The target is a winged helix-turn-helix transcriptional regulator from an Acidimicrobiaceae bacterium.

Target sequence: MSISTEPDISLVFADPLRREILDLLADEQLCTCHLVELTGAKQPTISHHLKVLKQFGIVESEAVGRNTYYRIVSSSLIDYANSLISLAKKASYSQKERLGCQ

Starting minibinder: PSEEERRRNREAIERMRRIWRRVSRGEDLSEEEIREAIEFIEGILRSSKFSEKAKRQAEFTLRKVYKYIERRAAQ

In silico complex, binder last:
């Protein structure tokens, strides 16, 4: 039996600042300095969140000249959204199912 | 820059952050709230009394507001 060591992707969306970073990246690629300025958070904090987002495959980076730009990997978000939709569909289909209690 | 100037810019930036957070999260803003947000942001862009940092924030926030309007109209 194979045991996954990957963290739960749902934890990525629990942090409000990490969610704000995704909201800002939704319309355009940005560098760390843009995110610092726009959010008002400290640079080490922004860098930490970007590292987490990269580790989960939610964002990726690209060197453009002397700057590193970040963008959302849309397929990663779509895959997560589909897992939630699948859960919702199972619940909807099983709405009247009930396991008897003792 | 004076303390008054610093406060003016800080308050404007904080207000714009509240605006883009609301629209980015898909909150249901009224037509009046949208008009007021655009007027406020454009007022910052037209004025010589705001810092370059505040004007960069204004440009960004205005883009977010227009994207919100476009997406809402497509629904």
């Amino acid at each position: 039996m194979s045991i996954s060591t990957e963290p739960d992707i749902s934890l990525v969306f629990a942090d409000p600042l990490r969610r704000e970073i995704l909201d800002l990246l939704a319309d355009e690629q940005l560098c760390t300095c843009h995110l610092v300025e726009l959010t008002g958070a400290k640079q080490p904090t922004i860098s930490h969140h970007l590292k987490v987002l990269k580790q989960f495959g939610i964002v990726e980076s690209e060197a453009v000249g002397r700057n590193t730009y970040y963008r959302i990997v849309s397929s990663s978000l779509i895959d997560y959204a589909n897992s939630l939709i699948s859960l919702a569909k199972k619940a909807s289909y099983s709405q009247k199912e009930r396991l008897g209690c003792q | 820059p004076s303390e008054e100037e610093r406060r003016r810019n800080r308050e404007a930036i904080e207000r714009m952050r509240r605006i883009w957070r609301r629209v980015s999260r898909g909150e249901d803003l009224s037509e009046e709230e949208i008009r007021e947000a655009i007027e406020f942001i454009e007022g910052i862009l037209r004025s010589s009394k705001f810092s370059e940092k505040a004007k960069r924030q204004a440009e960004f926030t205005l883009r977010k507001v227009y994207k919100y309007i476009e997406r809402r109209a497509a629904q």

Every structure and outcome here is a computational prediction, and none has been measured.

The first step mutates the binder's arginine 56 to phenylalanine, phenylalanine 60 to leucine and lysine 64 to glutamate, all in helix 3. Predicted affinity falls sharply. In the starting design, Arg56 and Lys64 form salt bridges with the target's Glu37 and Asp27, while Phe60 rests against its Glu28, Leu30 and Leu38. The variant cannot be placed reliably, perhaps because it removes two positive charges facing an acidic surface and adds a negative one. The starting design remains the parent sequence, on which further mutations are made.

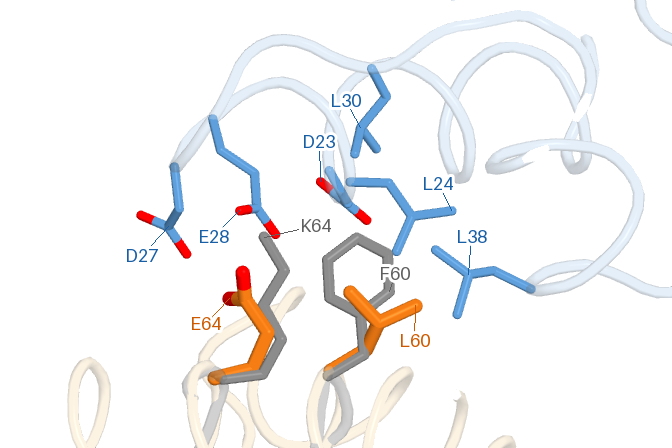
Lysine 64 to glutamate and phenylalanine 60 to leucine, overlaid on the parent's pose near target Asp27, Leu30 and Leu38, with old side chains gray, new ones orange and target residues blue. In every panel, a dashed line is a polar contact in that particular model; a bond that most other predictions lack is treated as absent in the text.

Next come tryptophan 20 to tyrosine, glutamine 57 to tyrosine and lysine 64 to glutamine. The modelled interaction gets much weaker, with no dependable pose. The parent's Trp20, in helix 1, lies against target Glu20 and Leu24, and its Gln57 touches target Leu38. Glutamine at 64 might preserve lysine's hydrogen bonding to the backbone of target Asp23 and Leu24, but it cannot form the salt bridge.

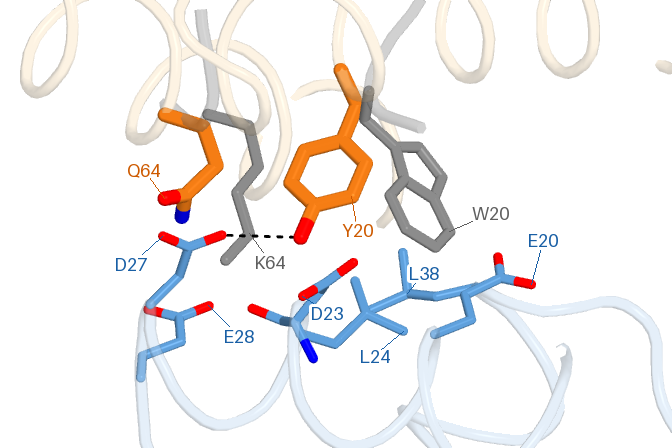
Tryptophan 20 to tyrosine and lysine 64 to glutamine, with target Glu20, Asp23, Leu24 and Asp27.

Tryptophan 20 to tyrosine, arginine 21 to asparagine and phenylalanine 60 to leucine together score far below the parent sequence. Two large nonpolar side chains shrink, and the binder gives up Arg21's salt bridge to target Glu20. With the variant's position uncertain, their separate effects cannot be read.

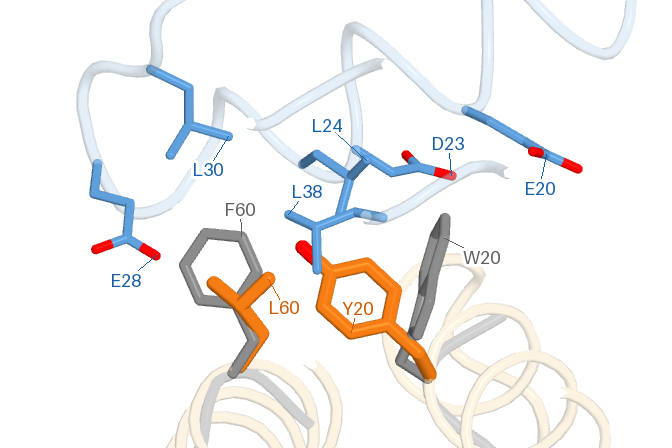
Tryptophan 20 to tyrosine and phenylalanine 60 to leucine, overlaid on the parent's pose beside target Glu20, Leu24, Leu30 and Leu38.

With arginine 17 to valine, serine 24 to glutamate and lysine 64 to glycine, predicted affinity decreases steeply. The binder's Arg17 hydrogen bonds to the backbone of target Glu37 and Leu38, which a valine side chain cannot do. Its Ser24 touches target Asp23, where glutamate would bring like charges together, and glycine removes the side chain at 64 altogether. No convincing complex emerges.

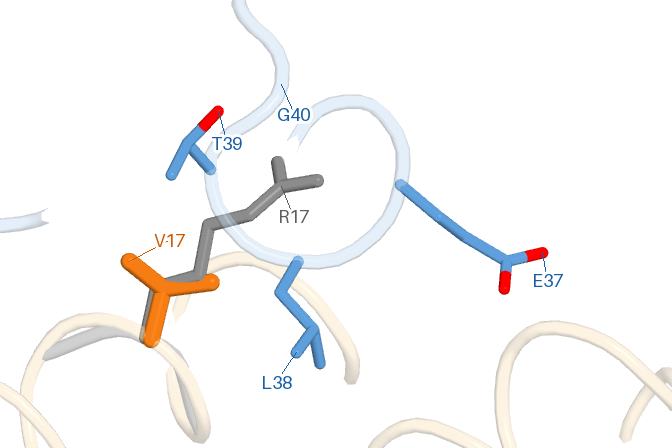
Arginine 17 to valine, overlaid on the parent's pose by target Glu37, Leu38 and Thr39.

The following step changes tryptophan 20 to isoleucine, lysine 53 to tyrosine and arginine 63 to histidine. It scores well below the parent, and the binder finds no settled position. The parent's Lys53 leans on target Glu37, and its Arg63 pairs with target Glu28. Tyrosine and the mostly neutral histidine probably complement these acids less well.

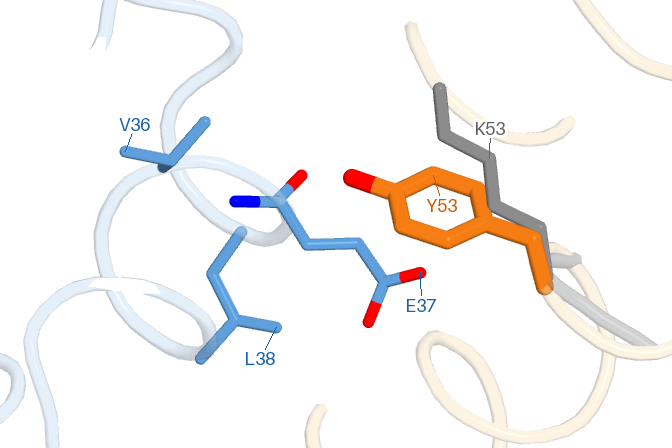
Lysine 53 to tyrosine, overlaid on the parent's pose next to target Val36, Glu37 and Leu38.

Mutating arginine 21 to lysine, serine 24 to glutamate and phenylalanine 60 to aspartate makes the modelled interaction far weaker. Lysine keeps its charge, but the other mutations add acids to a face that meets acids. Aspartate at 60 would also put a carboxylate against target Leu30 and Leu38, where shedding water is costly. This is an inference from the parent, since the variant has no trustworthy pose.

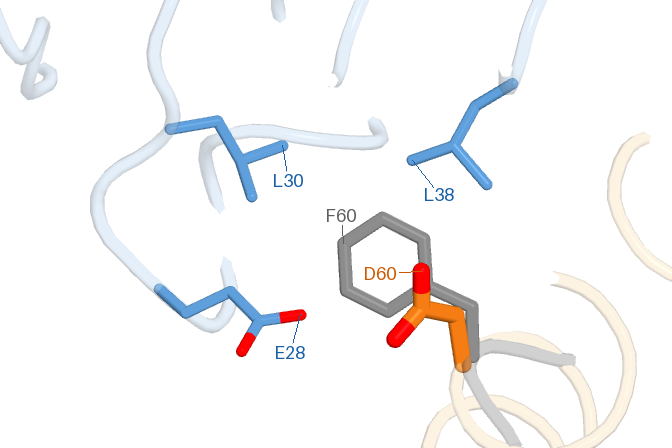
Phenylalanine 60 to aspartate, overlaid on the parent's pose with target Glu28, Leu30 and Leu38.

For phenylalanine 60 to tryptophan, arginine 63 to valine and arginine 71 to lysine, predicted affinity falls a long way, and the placement is unreliable. Valine cannot replace Arg63's salt bridge to target Glu28, and lysine may not reach target Asp27 as Arg71 does. The larger ring at 60 could also fit poorly.

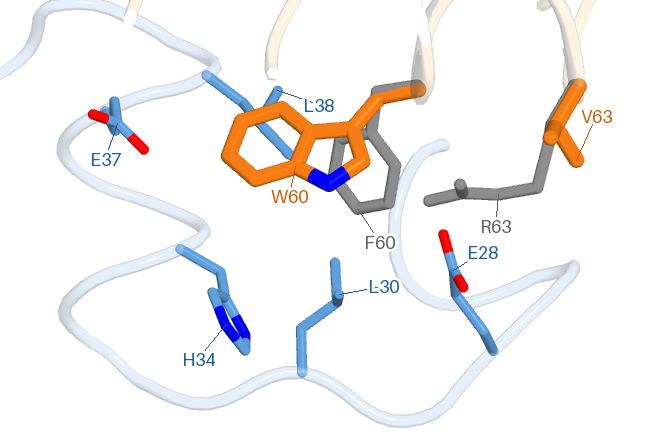
Phenylalanine 60 to tryptophan and arginine 63 to valine, overlaid on the parent's pose near target Glu28, Leu30 and Leu38.

Serine 24, lysine 53 and glutamine 57 are then each mutated to arginine. Predicted affinity decreases greatly, leaving no credible pose. In the parent these residues touch target Asp23, Glu37 and Leu38, respectively. Extra positive charge is evidently not enough, even on an acidic surface, and arginine may be too long for some of these sites.

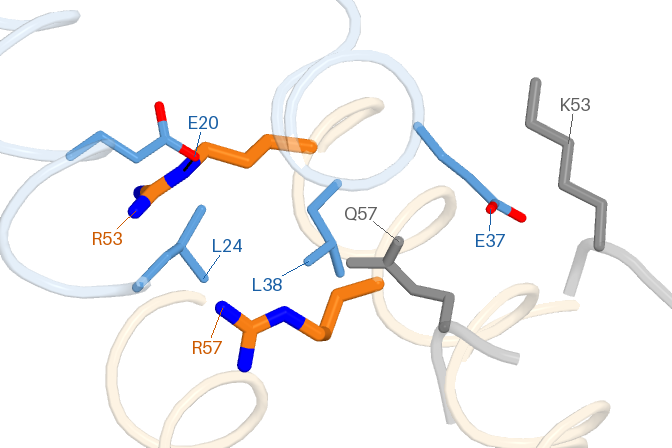
Glutamine 57 to arginine and lysine 53 to arginine, with target Glu20, Leu24, Glu37 and Leu38.

Another step combines tryptophan 20 to arginine, glutamate 52 to lysine and glutamine 57 to asparagine. Predicted affinity rises sharply. Where Trp20 only lay against the target, Arg20 forms a salt bridge with target Glu20 and hydrogen bonds to the backbone of target Leu38, while still touching target Leu24. Asn57 keeps glutamine's contact with Leu38 and adds hydrogen bonds to the backbone of target Glu37 and Leu38. Position 52 has no lasting contact before or after.

The neighbors adjust too. The binder's Arg17 trades its backbone bonds to target Glu37 and Leu38 for one to Thr39 and a salt bridge with Glu20. Its Arg25 now touches target Arg19, while its Arg21 stops resting on target Glu20. Exposed backbone carbonyls welcome hydrogen bond donors, so the richer polar network plausibly explains the gain, though no single mutation can be credited. All three are carried forward as the new parent sequence.

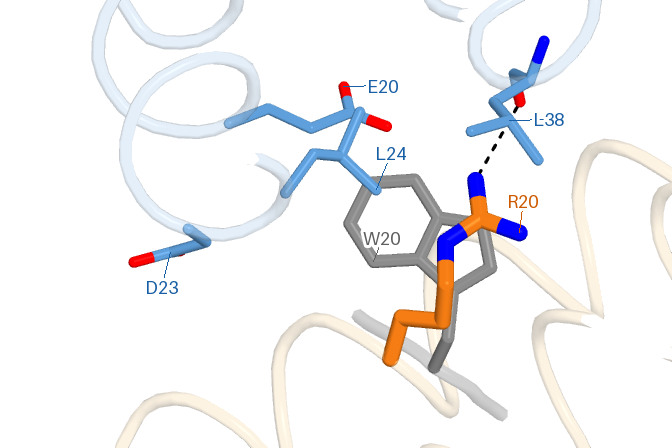
Tryptophan 20 to arginine, with target Glu20, Asp23, Leu24 and Leu38.

On this parent, isoleucine 13 to phenylalanine, arginine 25 to tyrosine and lysine 53 to asparagine score far lower. Phe13 reaches target Thr39 and Gly40, whereas isoleucine only grazed Leu38, and Asn53 still touches target Glu37. Tyr25 removes a like-charge encounter with target Arg19, but turns a salt bridge with target Asp23 into a hydrogen bond. Meanwhile, the binder's Arg17 lets go of target Thr39, and its Arg20 loses the bond to target Leu38. These losses seem to outweigh the additions, which include a salt bridge from binder Arg21 to target Asp23.

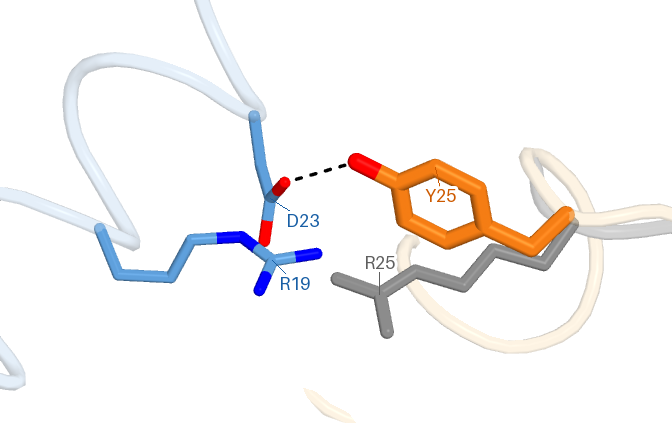
Arginine 25 to tyrosine beside target Arg19 and Asp23, with the parent overlaid on the variant's pose.

Arginine 17 to proline, phenylalanine 60 to tyrosine and arginine 63 to lysine follow, and the modelled interaction gets markedly weaker. No firm pose is found. Proline cannot make Arg17's bonds to target Glu20 and Thr39, and may distort helix 1. Tyrosine adds a hydroxyl to a ring that now meets target Leu24 as well as Leu30 and Leu38. Arg63 only brushes target Glu28 in this parent, so has less to lose.

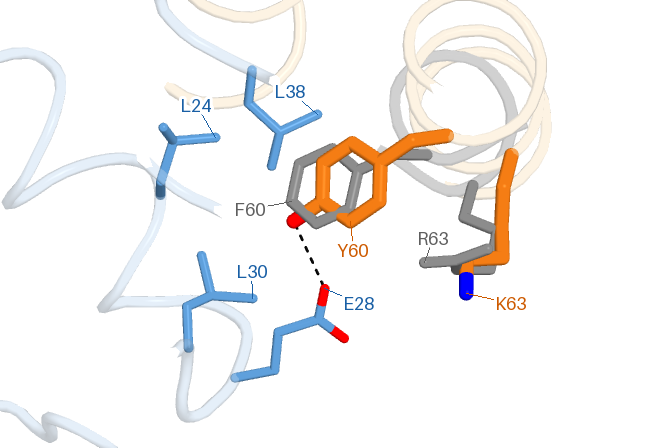
Phenylalanine 60 to tyrosine and arginine 63 to lysine, with target Leu24, Glu28, Leu30 and Leu38.

When lysine 53, phenylalanine 60 and lysine 64 all become asparagine, predicted affinity falls heavily. A short, neutral amide is unlikely to cover the target's leucines as Phe60 does, and cannot make Lys64's salt bridge to target Asp27. The variant's placement is too uncertain to show what replaces these contacts.

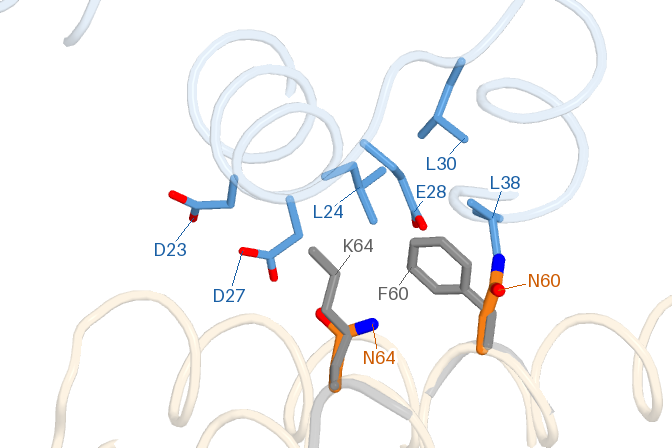
Phenylalanine 60 to asparagine and lysine 64 to asparagine, overlaid on the parent's pose near target Leu24, Asp27, Leu30 and Leu38.

The next variant carries arginine 17 to asparagine, phenylalanine 60 to histidine and arginine 71 to tyrosine. It scores far below the parent and has no reliable pose. The charges that paired with target Glu20 and Asp27 are gone, and histidine, though aromatic, is probably too polar a partner for the leucine patch.

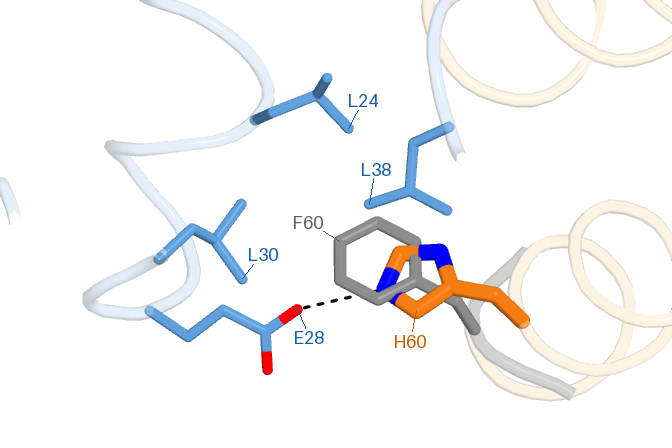
Phenylalanine 60 to histidine, with target Leu24, Glu28, Leu30 and Leu38.

With arginine 17 to glutamine, asparagine 57 to phenylalanine and arginine 71 to tyrosine, the decrease in predicted affinity is large. The same two salt bridges are forfeited, and a phenyl ring cannot donate Asn57's hydrogen bonds to the target backbone. Although Phe60 is retained, no well-defined complex forms in the prediction.

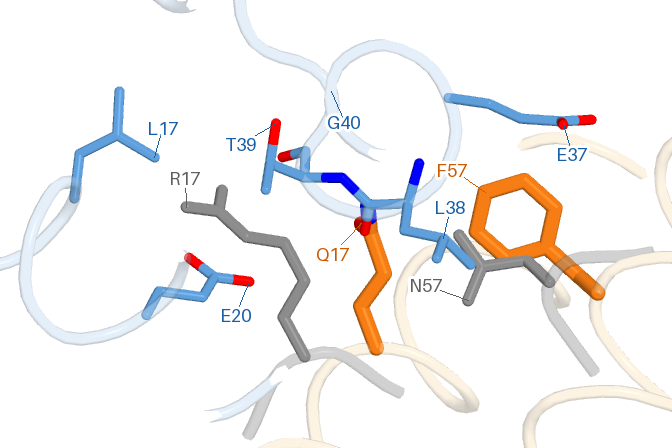
Arginine 17 to glutamine and asparagine 57 to phenylalanine, with target Glu20, Glu37, Leu38 and Thr39.

Glutamate 31 to aspartate in helix 2 is tried with asparagine 57 to arginine and threonine 61 to valine. The modelled interaction gets much weaker, and the pose becomes doubtful. Neither binder Glu31 nor Thr61 has a consistent target contact, so suspicion falls on position 57, where arginine may overshoot the backbone that asparagine reaches. Effects on the binder's own fold remain possible.

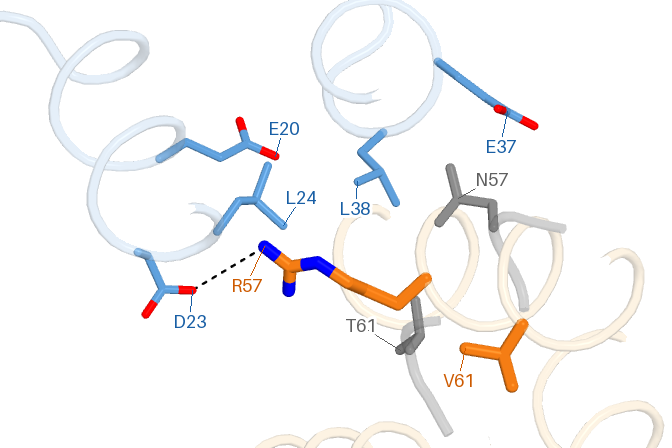
Asparagine 57 to arginine and threonine 61 to valine, with target Leu24, Glu37 and Leu38.

Arginine 17 to threonine, arginine 25 to aspartate and lysine 53 to histidine bring a steep fall in predicted affinity. Threonine is neutral and probably too short to link target Glu20 and Thr39. Aspartate at 25 might suit target Arg19, but would face target Asp23 with the same charge, and histidine offers target Glu37 little attraction. The binder cannot be positioned with confidence.

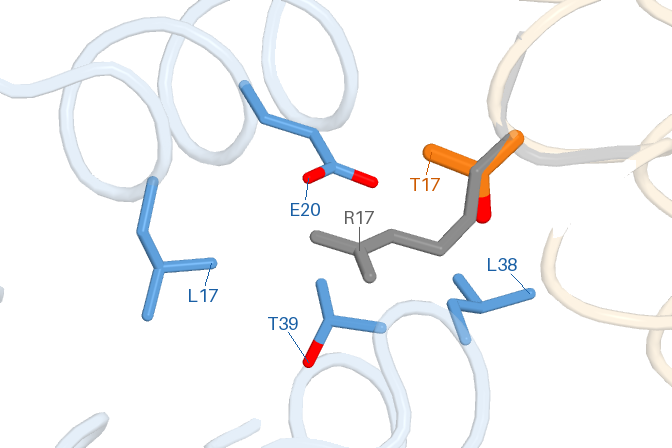
Arginine 17 to threonine, overlaid on the parent's pose near target Glu20, Leu38 and Thr39.

A further step mutates asparagine 9 to aspartate, isoleucine 13 to valine and lysine 64 to arginine. Predicted affinity increases. The parent's Lys64 only pairs with target Asp27, whereas Arg64 forms salt bridges with both Asp27 and Glu28, hydrogen bonds to the backbone of Asp23 and Leu24, and lies against Leu24 and Asp27. Arginine's broad guanidinium group can serve several acceptors at once, making it the likeliest contributor, although it is not tested alone. Binder Asp9 makes no persistent contact and Val13 only skims the target, while Ser24 gains a hydrogen bond to target Asp23. This variant becomes the parent sequence.

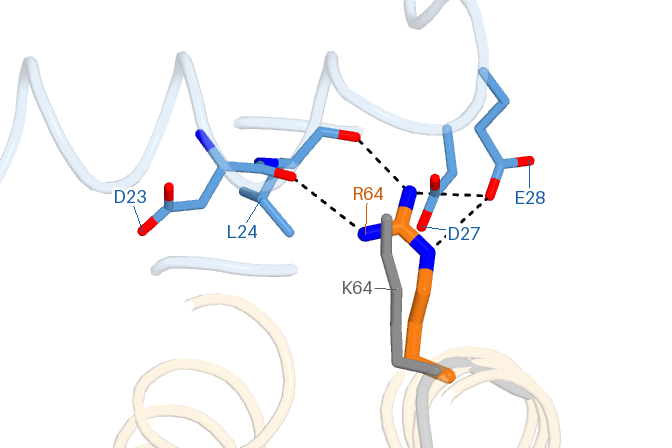
Lysine 64 to arginine, with target Asp23, Leu24, Asp27 and Glu28.

Aspartate 28 to asparagine, in a binder loop, is then combined with asparagine 57 to histidine and arginine 64 to lysine. The result scores far below the parent. The binder sits differently: His57 touches target Leu38 without the backbone hydrogen bonds, and Lys64 keeps only the salt bridge to target Glu28. Binder position 28 has no steady contact in either form. Losing backbone bonds at both 57 and 64 may be what lets the pose shift, and the parent is retained.

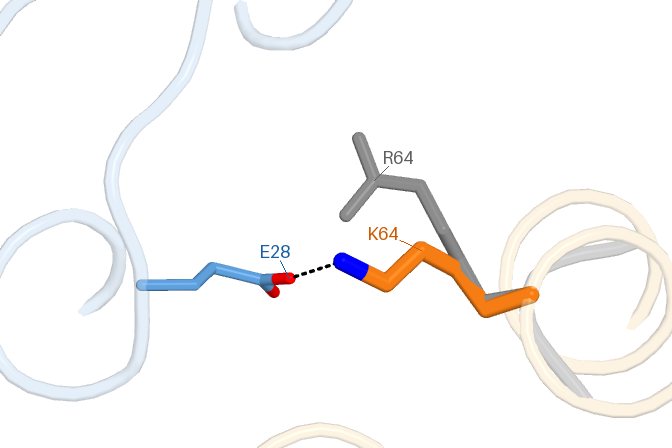
Arginine 64 to lysine beside target Glu28, with the parent overlaid on the variant's pose.

The best design scores far above the start and has a confidently predicted interface. It carries Asp9, Val13, Arg20, Lys52, Asn57 and Arg64.

Final sequence: PSEEERRRDREAVERMRRIRRRVSRGEDLSEEEIREAIEFIEGILRSSKFSKKAKRNAEFTLRRVYKYIERRAAQ

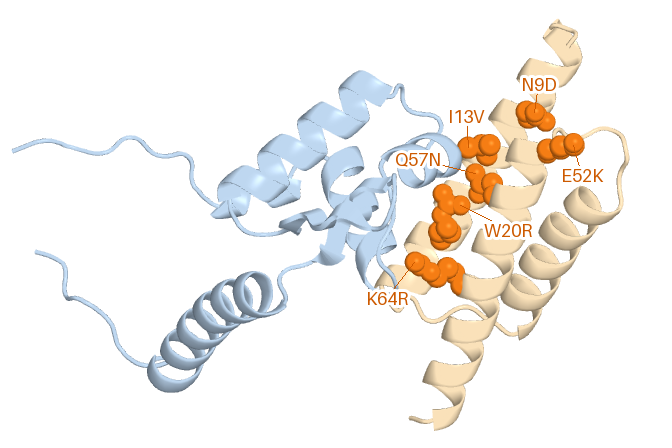
The final complex, with the target pale blue, the binder pale orange and side chains that differ from the start as orange spheres.

Against this target, the predictions favor a binder that covers a small leucine patch and supplies well-placed positive charges and hydrogen bond donors around it. On helix 3, that means phenylalanine at 60 over target Leu24, Leu30 and Leu38, a compact asparagine at 57 for the backbone of Glu37 and Leu38, and arginine at 64 for Asp27, Glu28 and the nearby backbone. On helix 1, arginines at 17 and 20 share target Glu20 and bond to the backbone of Thr39 and Leu38, while Ser24 and Arg25 engage target Asp23. The binder's Lys53, Arg56, Arg63, Lys67 and Arg71 meet the acids along the rim.

The predictions disfavor adding acids to this face, removing the charge at 17 or 64, placing bulky residues at 57, replacing Phe60, and adding arginine regardless of fit. Because the mutations come in groups, these preferences are firmer for the combinations tried than for any one residue.